Client: How does a nanobody grip a largely helical surface where leucines and aromatic rings lie among charged side chains? The target is a GSKIP domain-containing protein from Entelegynae, possibly just one domain.

Target: MTAQDVERCIDWREEALAVIRDVGFAVKNIFISSQLPQSSTEIYFNVETKEGQKFCVELSGYGFRVVSDCFDKVEETYKDQTYYETPYALMDKYSSQFRQCFAAALEKRLSQLTS

Starting nanobody: EVQLVESGGGLVQPGGSLTLSCAASGFTANFDIMAWYRQAPGKKRELVAGVLFGFIKVYMDSVKGRFTISRDNAKNSVYLQMNSLRAEDTAVYYCAAINLHEPDLHYWGQGTLVTVSS

The two are predicted to dock like this:
């Protein structure tokens, strides 16, 4: 087999790392949980917003879901059962400073693109 | 090749409304960002509004509260709802599509003329 499988199962660690790369500048801290298990179906990462709010996020084939108000914890009865389609939709709900920071960066980047 | 086609421009009176549309055609293009720019006669092209993934939106100051950008990812289309139009909104409006992590890979439409006049 000349190329390894060019189509691979979802690598949830790489997906989480991509999220961290994309949104890290707009939060105080974001990192993959070392205490919660990674599996073939989900991974967990922790977020501390610039406002100081902390929560844990589940990333799976269903999307992004907040699973607790603290690092490294899953609560089955967490108040928000929403699966957000993107990390940006989740963060927009949970952090106004994320929204402001990200929108400002986006506006600056788009303003530099001219004919 | 990817092509962007704008529509919906025309002549409108001050205070009127228009909706601009932009559809991507060609191969399936997954663009992170779609945006509207405009160019008035004798002026540089300027950003009007942009949207990332359909929900993180930015607007130039002069259009905030009057213009709304929206996106239909299933149709590879972006829209600009323009309300309370003013003479200074007169310009050719251009659609742009950009990838977040590959900024050199971007496309422009041909433009659609919006004229705001009595």
């Amino acid at each position: 087999m000349t190329a390894q499988d060019v189509e691979r199962c979802i690598d949830w660690r790489e997906e989480a790392l991509a999220v961290i790369r994309d949104v890290g500048f707009a939060v105080k801290n974001i990192f993959i949980s070392s205490q919660l298990p990674q599996s073939s179906t989900e991974i967990y990462f922790n977020v501390e917003t610039k406002e100081g709010q902390k929560f844990c996020v589940e990333l799976s084939g269903y999307g992004f879901r907040v699973v607790s108000d603290c690092f490294d914890k899953v609560e089955e009865t967490y108040k928000d059962q929403t699966y957000y389609e993107t990390p940006y939709a989740l963060m927009d709900k949970y952090s106004s400073q994320f929204r402001q920071c990200f929108a400002a960066a986006l506006e600056k980047r788009l303003s530099q693109l001219t004919s | 090749e990817v092509q962007l086609v704008e529509s919906g421009g025309g002549l409108v009176q001050p205070g009127g409304s228009l909706t601009l549309s932009c559809a991507a055609s060609g191969f399936t293009a997954n663009f992170d960002i779609m945006a509207w720019y405009r160019q008035a006669p004798g002026k540089k092209r300027e950003l009007v509004a942009g949207v990332l993934f359909g929900f993180i939106k930015v607007y130039m100051d002069s259009v905030k509260g009057r213009f709304t950008i929206s996106r239909d990812n299933a149709k590879n289309s972006v829209y600009l709802q323009m309300n309370s139009l003013r003479a200074e909104d007169t310009a050719v409006y251009y659609c742009a599509a950009i990838n977040l992590h590959e900024p050199d890979l971007h496309y422009w439409g041909q433009g659609t003329l919006v004229t705001v006049s009595s």

Consultant: It must cover greasy side chains without leaving charges unsatisfied. All structures and binding effects here are calculated, not measured. Numbering is sequential along each chain, not an antibody scheme.

Client: What does F55Y + I56L + L100F do to the binder?

Consultant: Predicted binding is about unchanged. In CDR3, Phe100 reaches target Phe102, Leu106 and Arg109, where leucine made little contact. In CDR2, however, Tyr55 loses target Tyr88 and Leu56 loses target Ala103, perhaps offsetting that. The starting design stays.

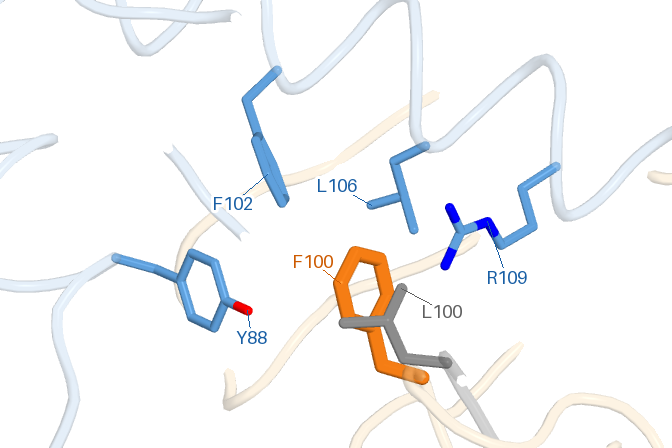
L100F near target Tyr88, Phe102, Leu106 and Arg109, with the old side chain gray, the new orange and target residues blue. Dashes in these pictures mark polar contacts in a single prediction; the discussion ignores those that don't recur across predictions.

Client: And F53V + I98L?

Consultant: This is a better predicted binder and becomes the best design so far. CDR3's Leu98 keeps target Leu113 and adds Leu110, while CDR2's Val53 gives up phenylalanine's contact with target Tyr88. Packing among leucines may help, but neither substitution is isolated.

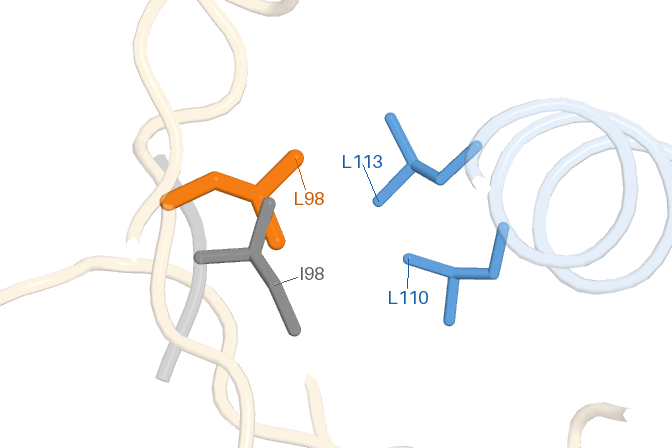
I98L beside target Leu110 and Leu113.

Client: From there, L98I + L100Y?

Consultant: The calculation has no clear preference, so neither is kept. Binder Ile98 loses target Leu110, while Tyr100 trades target Asp22 and Tyr88 for Phe102, Leu106 and Arg109, possibly compensating.

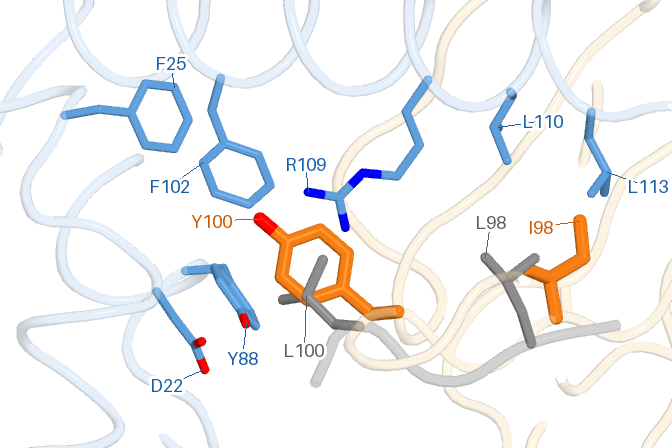
L98I + L100Y with target Asp22, Tyr88, Phe102, Arg109, Leu110 and Leu113.

Client: What about I56R + L98F?

Consultant: Predicted binding is far weaker, with no reliable placement of the binder. Its Ile56 had lain against target Arg99, Phe102 and Ala103. Arginine there might repel Arg99, or binder Phe98 might crowd the target's leucines.

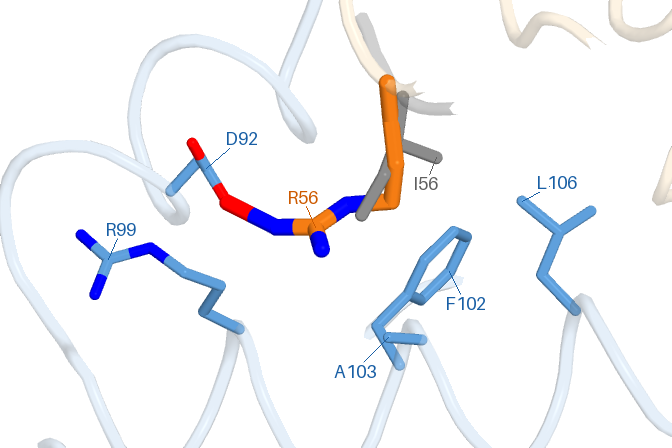
I56R near target Asp92, Arg99 and Phe102.

Client: How does L52I + L100I fare?

Consultant: It is a comparable predicted binder and is not kept. CDR2's Ile52 adds target Leu106 to Tyr88 and Phe102, but Ile100 loses leucine's contact with target Asp22 and the backbone hydrogen bond to Arg109.

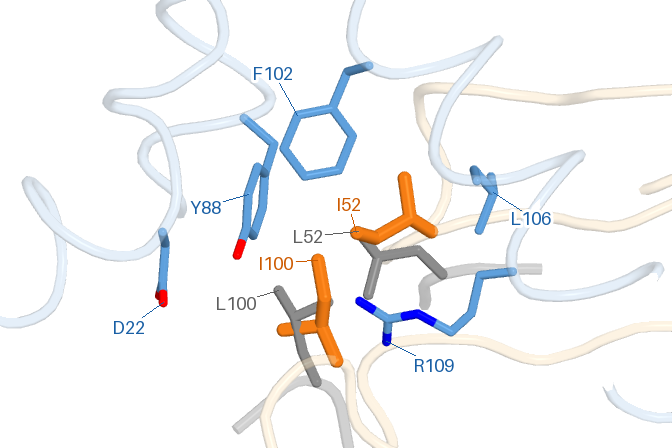
L52I + L100I with target Tyr88, Phe102, Leu106 and Arg109.

Client: And L100I alone?

Consultant: Predicted binding holds level, and leucine stays. Binder Ile100 rests on target Phe102 instead of Asp22 and Tyr88. Alongside the previous round, this suggests L52I also matters little.

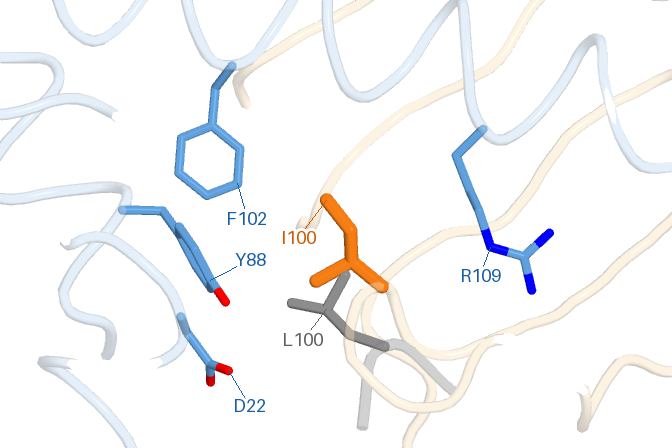
L100I near target Asp22, Tyr88, Phe102 and Arg109.

Client: What happens with V58W + Y59P + H106G?

Consultant: The calculation strongly disfavors it and finds no convincing complex. Binder Val58 had touched target Ala103 and Glu107, and binder His106 target Leu113. Tryptophan may be too bulky, proline may distort CDR2's backbone, and glycine removes a contacting side chain. Their effects cannot be separated.

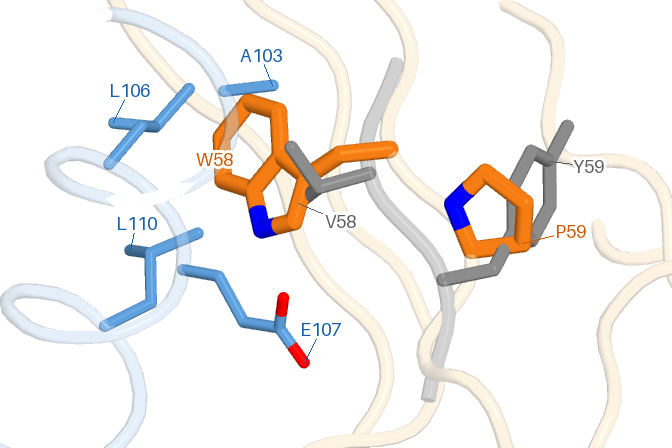
V58W + Y59P laid onto the earlier design's pose, near target Ala103, Leu106, Glu107 and Leu110.

Client: What about I56M?

Consultant: Predicted binding is much the same, so isoleucine stays. Flexible, nonpolar methionine keeps target Arg99, Phe102 and Ala103 and also reaches Leu106, without evident benefit.

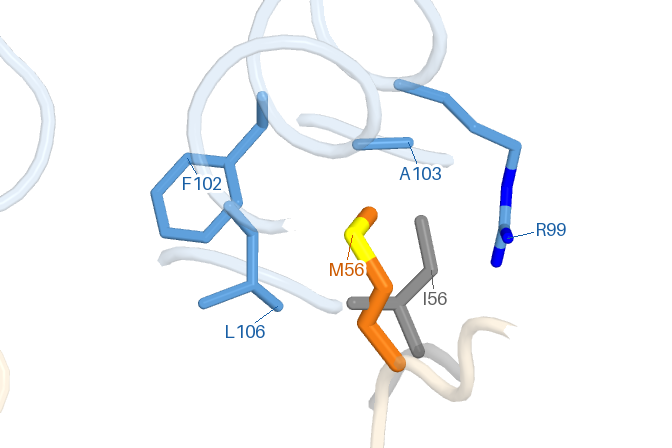
I56M with target Arg99, Phe102, Ala103 and Leu106.

Client: And I33L + V58A + L98N?

Consultant: That is a far poorer predicted binder, with no dependable bound structure. CDR1's Ile33 and CDR3's Leu98 had both touched target Leu110. Polar asparagine plausibly suits that greasy patch badly, and alanine offers less surface than valine, but any of the three could contribute.

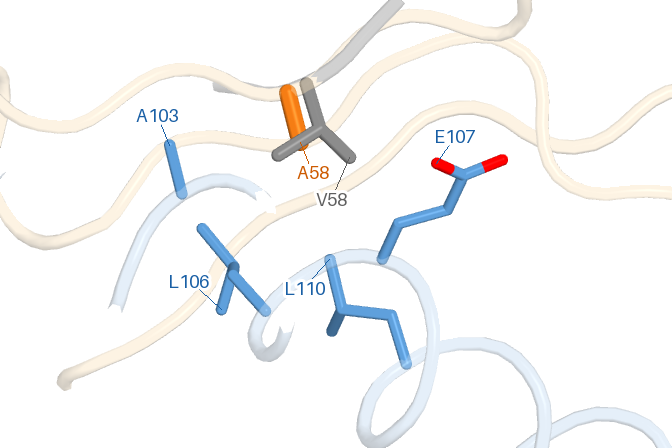
V58A near target Ala103, Leu106, Glu107 and Leu110.

Client: What does L100R do?

Consultant: It leaves predicted binding about even and is dropped. Binder Arg100 forms a salt bridge with target Asp22 and touches Phe102, but loses Tyr88 and the hydrogen bond to Arg109. The charge pair may only repay those losses and the cost of shedding water.

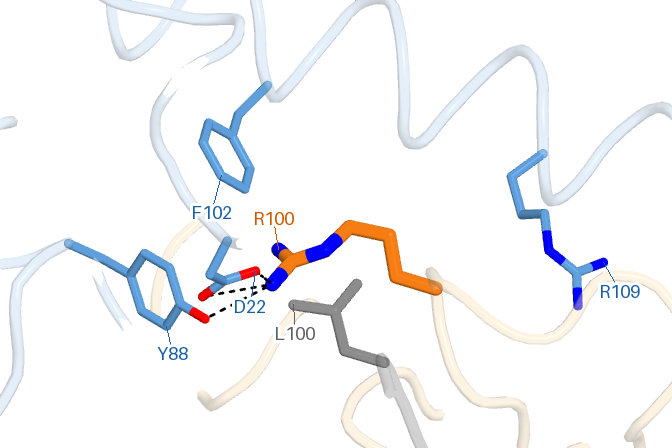
L100R with target Asp22, Tyr88, Phe102 and Arg109.

Client: And I56F?

Consultant: Predicted binding is stronger, making this the best design so far. Binder Phe56 keeps target Arg99 and Phe102, leaves Ala103, and gains Tyr88 and Phe98. Its ring probably fills this aromatic cluster more fully than isoleucine, leucine or methionine.

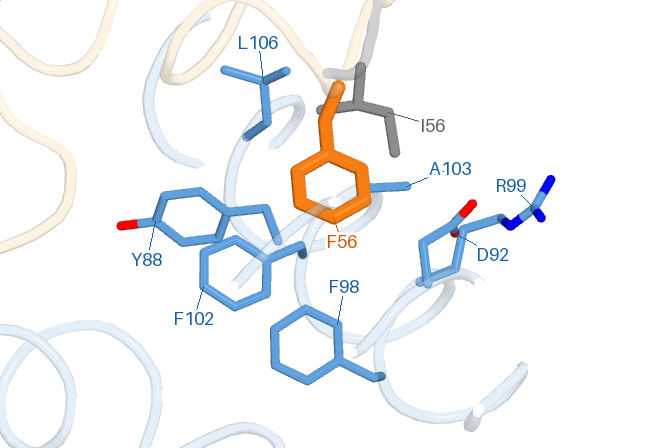
I56F among target Tyr88, Phe98, Arg99 and Phe102.

Client: On that design, I33L + A35S + P103L?

Consultant: It is disfavored by the calculation. Binder Leu33 loses target Arg109, polar Ser35 only grazes target Leu110 where alanine packed, and Leu103 lacks proline's backbone hydrogen bond to target Arg109. Any of these losses could matter.

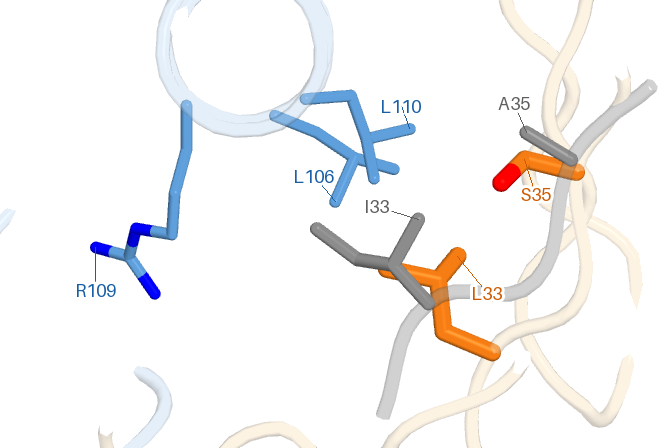
I33L + A35S beside target Leu106, Arg109 and Leu110.

Client: How about V58R + L98I + H101Y?

Consultant: The calculation favors it, and all three carry forward. Binder Arg58 keeps valine's contacts with target Leu106 and Glu107, adds Leu110, and forms a salt bridge with Glu107. A nonpolar stem with a charged tip seems suited to leucines beside an acid, though the credit cannot be assigned. Meanwhile, binder Ile98 loses target Leu110, and Tyr101 loses histidine's hydrogen bond to the backbone of target Asp22.

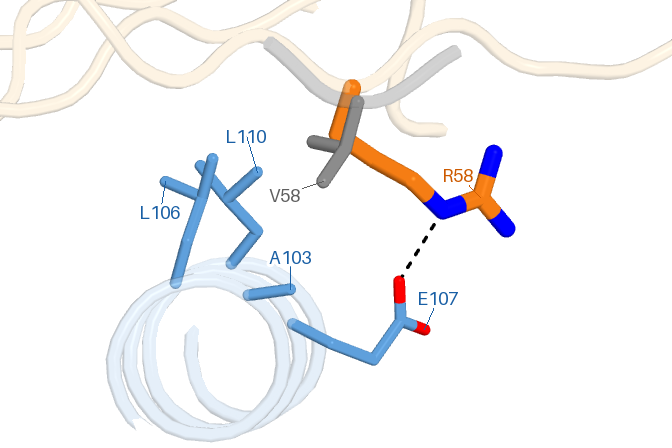
V58R with target Ala103, Leu106, Glu107 and Leu110.

Client: Then R58Q + L100G?

Consultant: Predicted binding is similar, and neither is kept. Binder Gln58 covers the same residues as arginine and hydrogen-bonds to the backbone of target Glu107, so the salt bridge looks dispensable. Binder Gly100 loses target Ala105 but keeps its backbone hydrogen bond to Arg109, which needs no binder side chain.

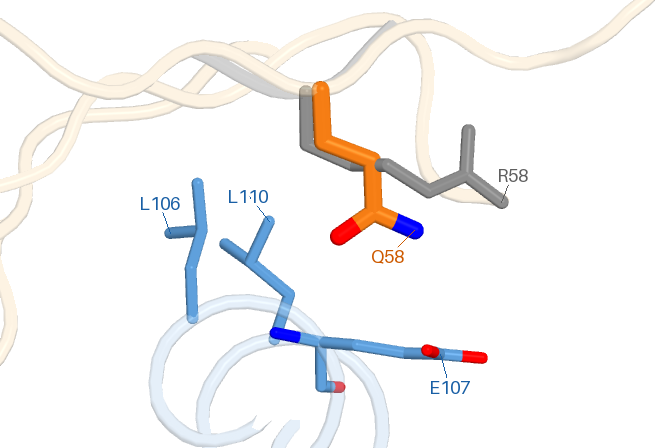
R58Q beside target Leu106, Glu107 and Leu110.

Client: What of N99D + L105Y?

Consultant: The calculation is indifferent, so the best design so far stands. In CDR3, Asp99 makes the same backbone hydrogen bond to target Arg109 as asparagine, and Tyr105, like leucine, merely brushes that arginine.

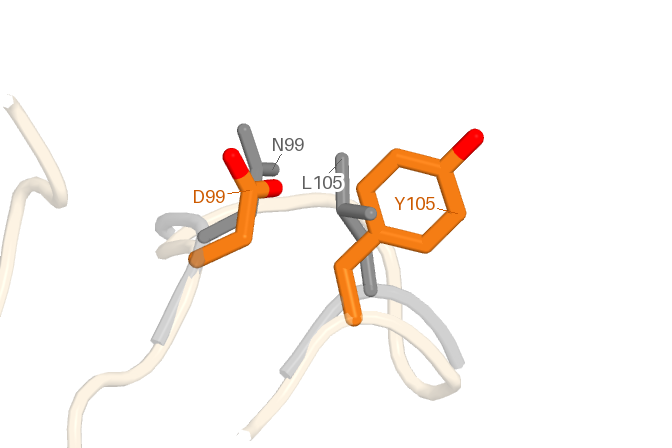
N99D + L105Y, with no target residue close enough to draw.

Client: And F56W?

Consultant: Predicted binding is weaker. Binder Trp56 keeps the aromatic cluster and gains a hydrogen bond to target Asp92, but loses Arg99. Binder Phe55 also loses target Tyr88, and binder Leu100 its hydrogen bond to target Arg109. The larger ring may nudge the interface out of register.

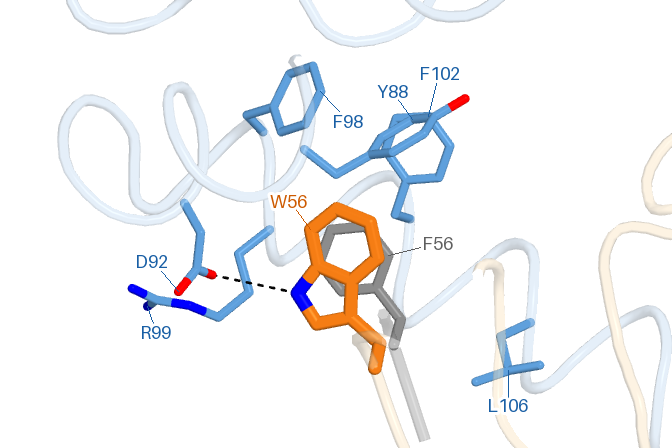
F56W among target Tyr88, Asp92, Phe98, Arg99 and Phe102.

Client: What about F55E + F56Y + R58F?

Consultant: It is a much poorer predicted binder, and its placement is uncertain. Binder Phe55 had rested on target Tyr88, Ala89 and Asp92, so glutamate might repel that aspartate. Binder Tyr56 adds a hydroxyl to accommodate, and Phe58 offers target Glu107 no polar partner. No single cause is established.

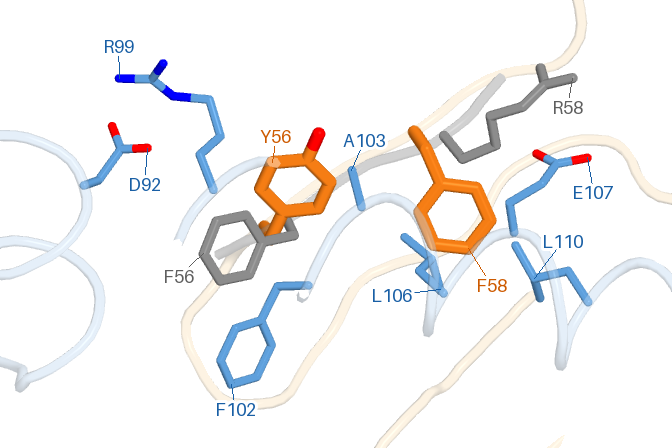
F56Y + R58F laid onto the earlier design's pose, near target Asp92, Phe102, Leu106 and Glu107.

Client: Which design ranks highest overall?

Consultant: The one differing from the start by F53V + I56F + V58R + H101Y, with position 98 back at isoleucine. Its predicted binding is far stronger than the start's, and its interface is modelled with moderate confidence.

Final nanobody: EVQLVESGGGLVQPGGSLTLSCAASGFTANFDIMAWYRQAPGKKRELVAGVLVGFFKRYMDSVKGRFTISRDNAKNSVYLQMNSLRAEDTAVYYCAAINLYEPDLHYWGQGTLVTVSS

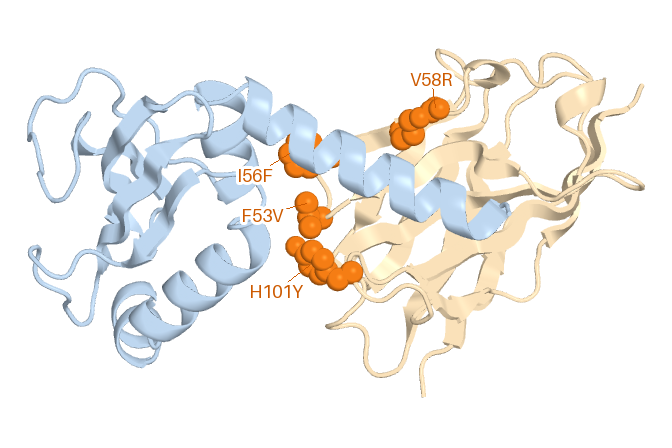
The final complex, with target pale blue, binder pale orange and side chains that differ from the start as orange spheres.

Client: So what does this target want?

Consultant: The predictions favor nonpolar cover for target Leu106, Leu110 and Leu113, supplied by binder Ile33, Leu52 and Ile98 (or Leu98) with framework Tyr37, Leu47 and Trp108. The clearest preference is phenylalanine at binder position 56, against target Tyr88, Phe98 and Phe102, with binder Phe55 alongside. At 58, a long side chain with a polar tip, arginine or glutamine, appears to suit target Glu107 and the neighboring leucines. CDR3 holds target Arg109 largely through its backbone, and position 100 tolerates many side chains.

The predictions disfavor tryptophan at 56. Less certainly, because these come in combinations, they argue against charge at 55 or 56, aromatics or alanine at 58, phenylalanine or asparagine at 98, and adding proline at 59 or removing it at 103.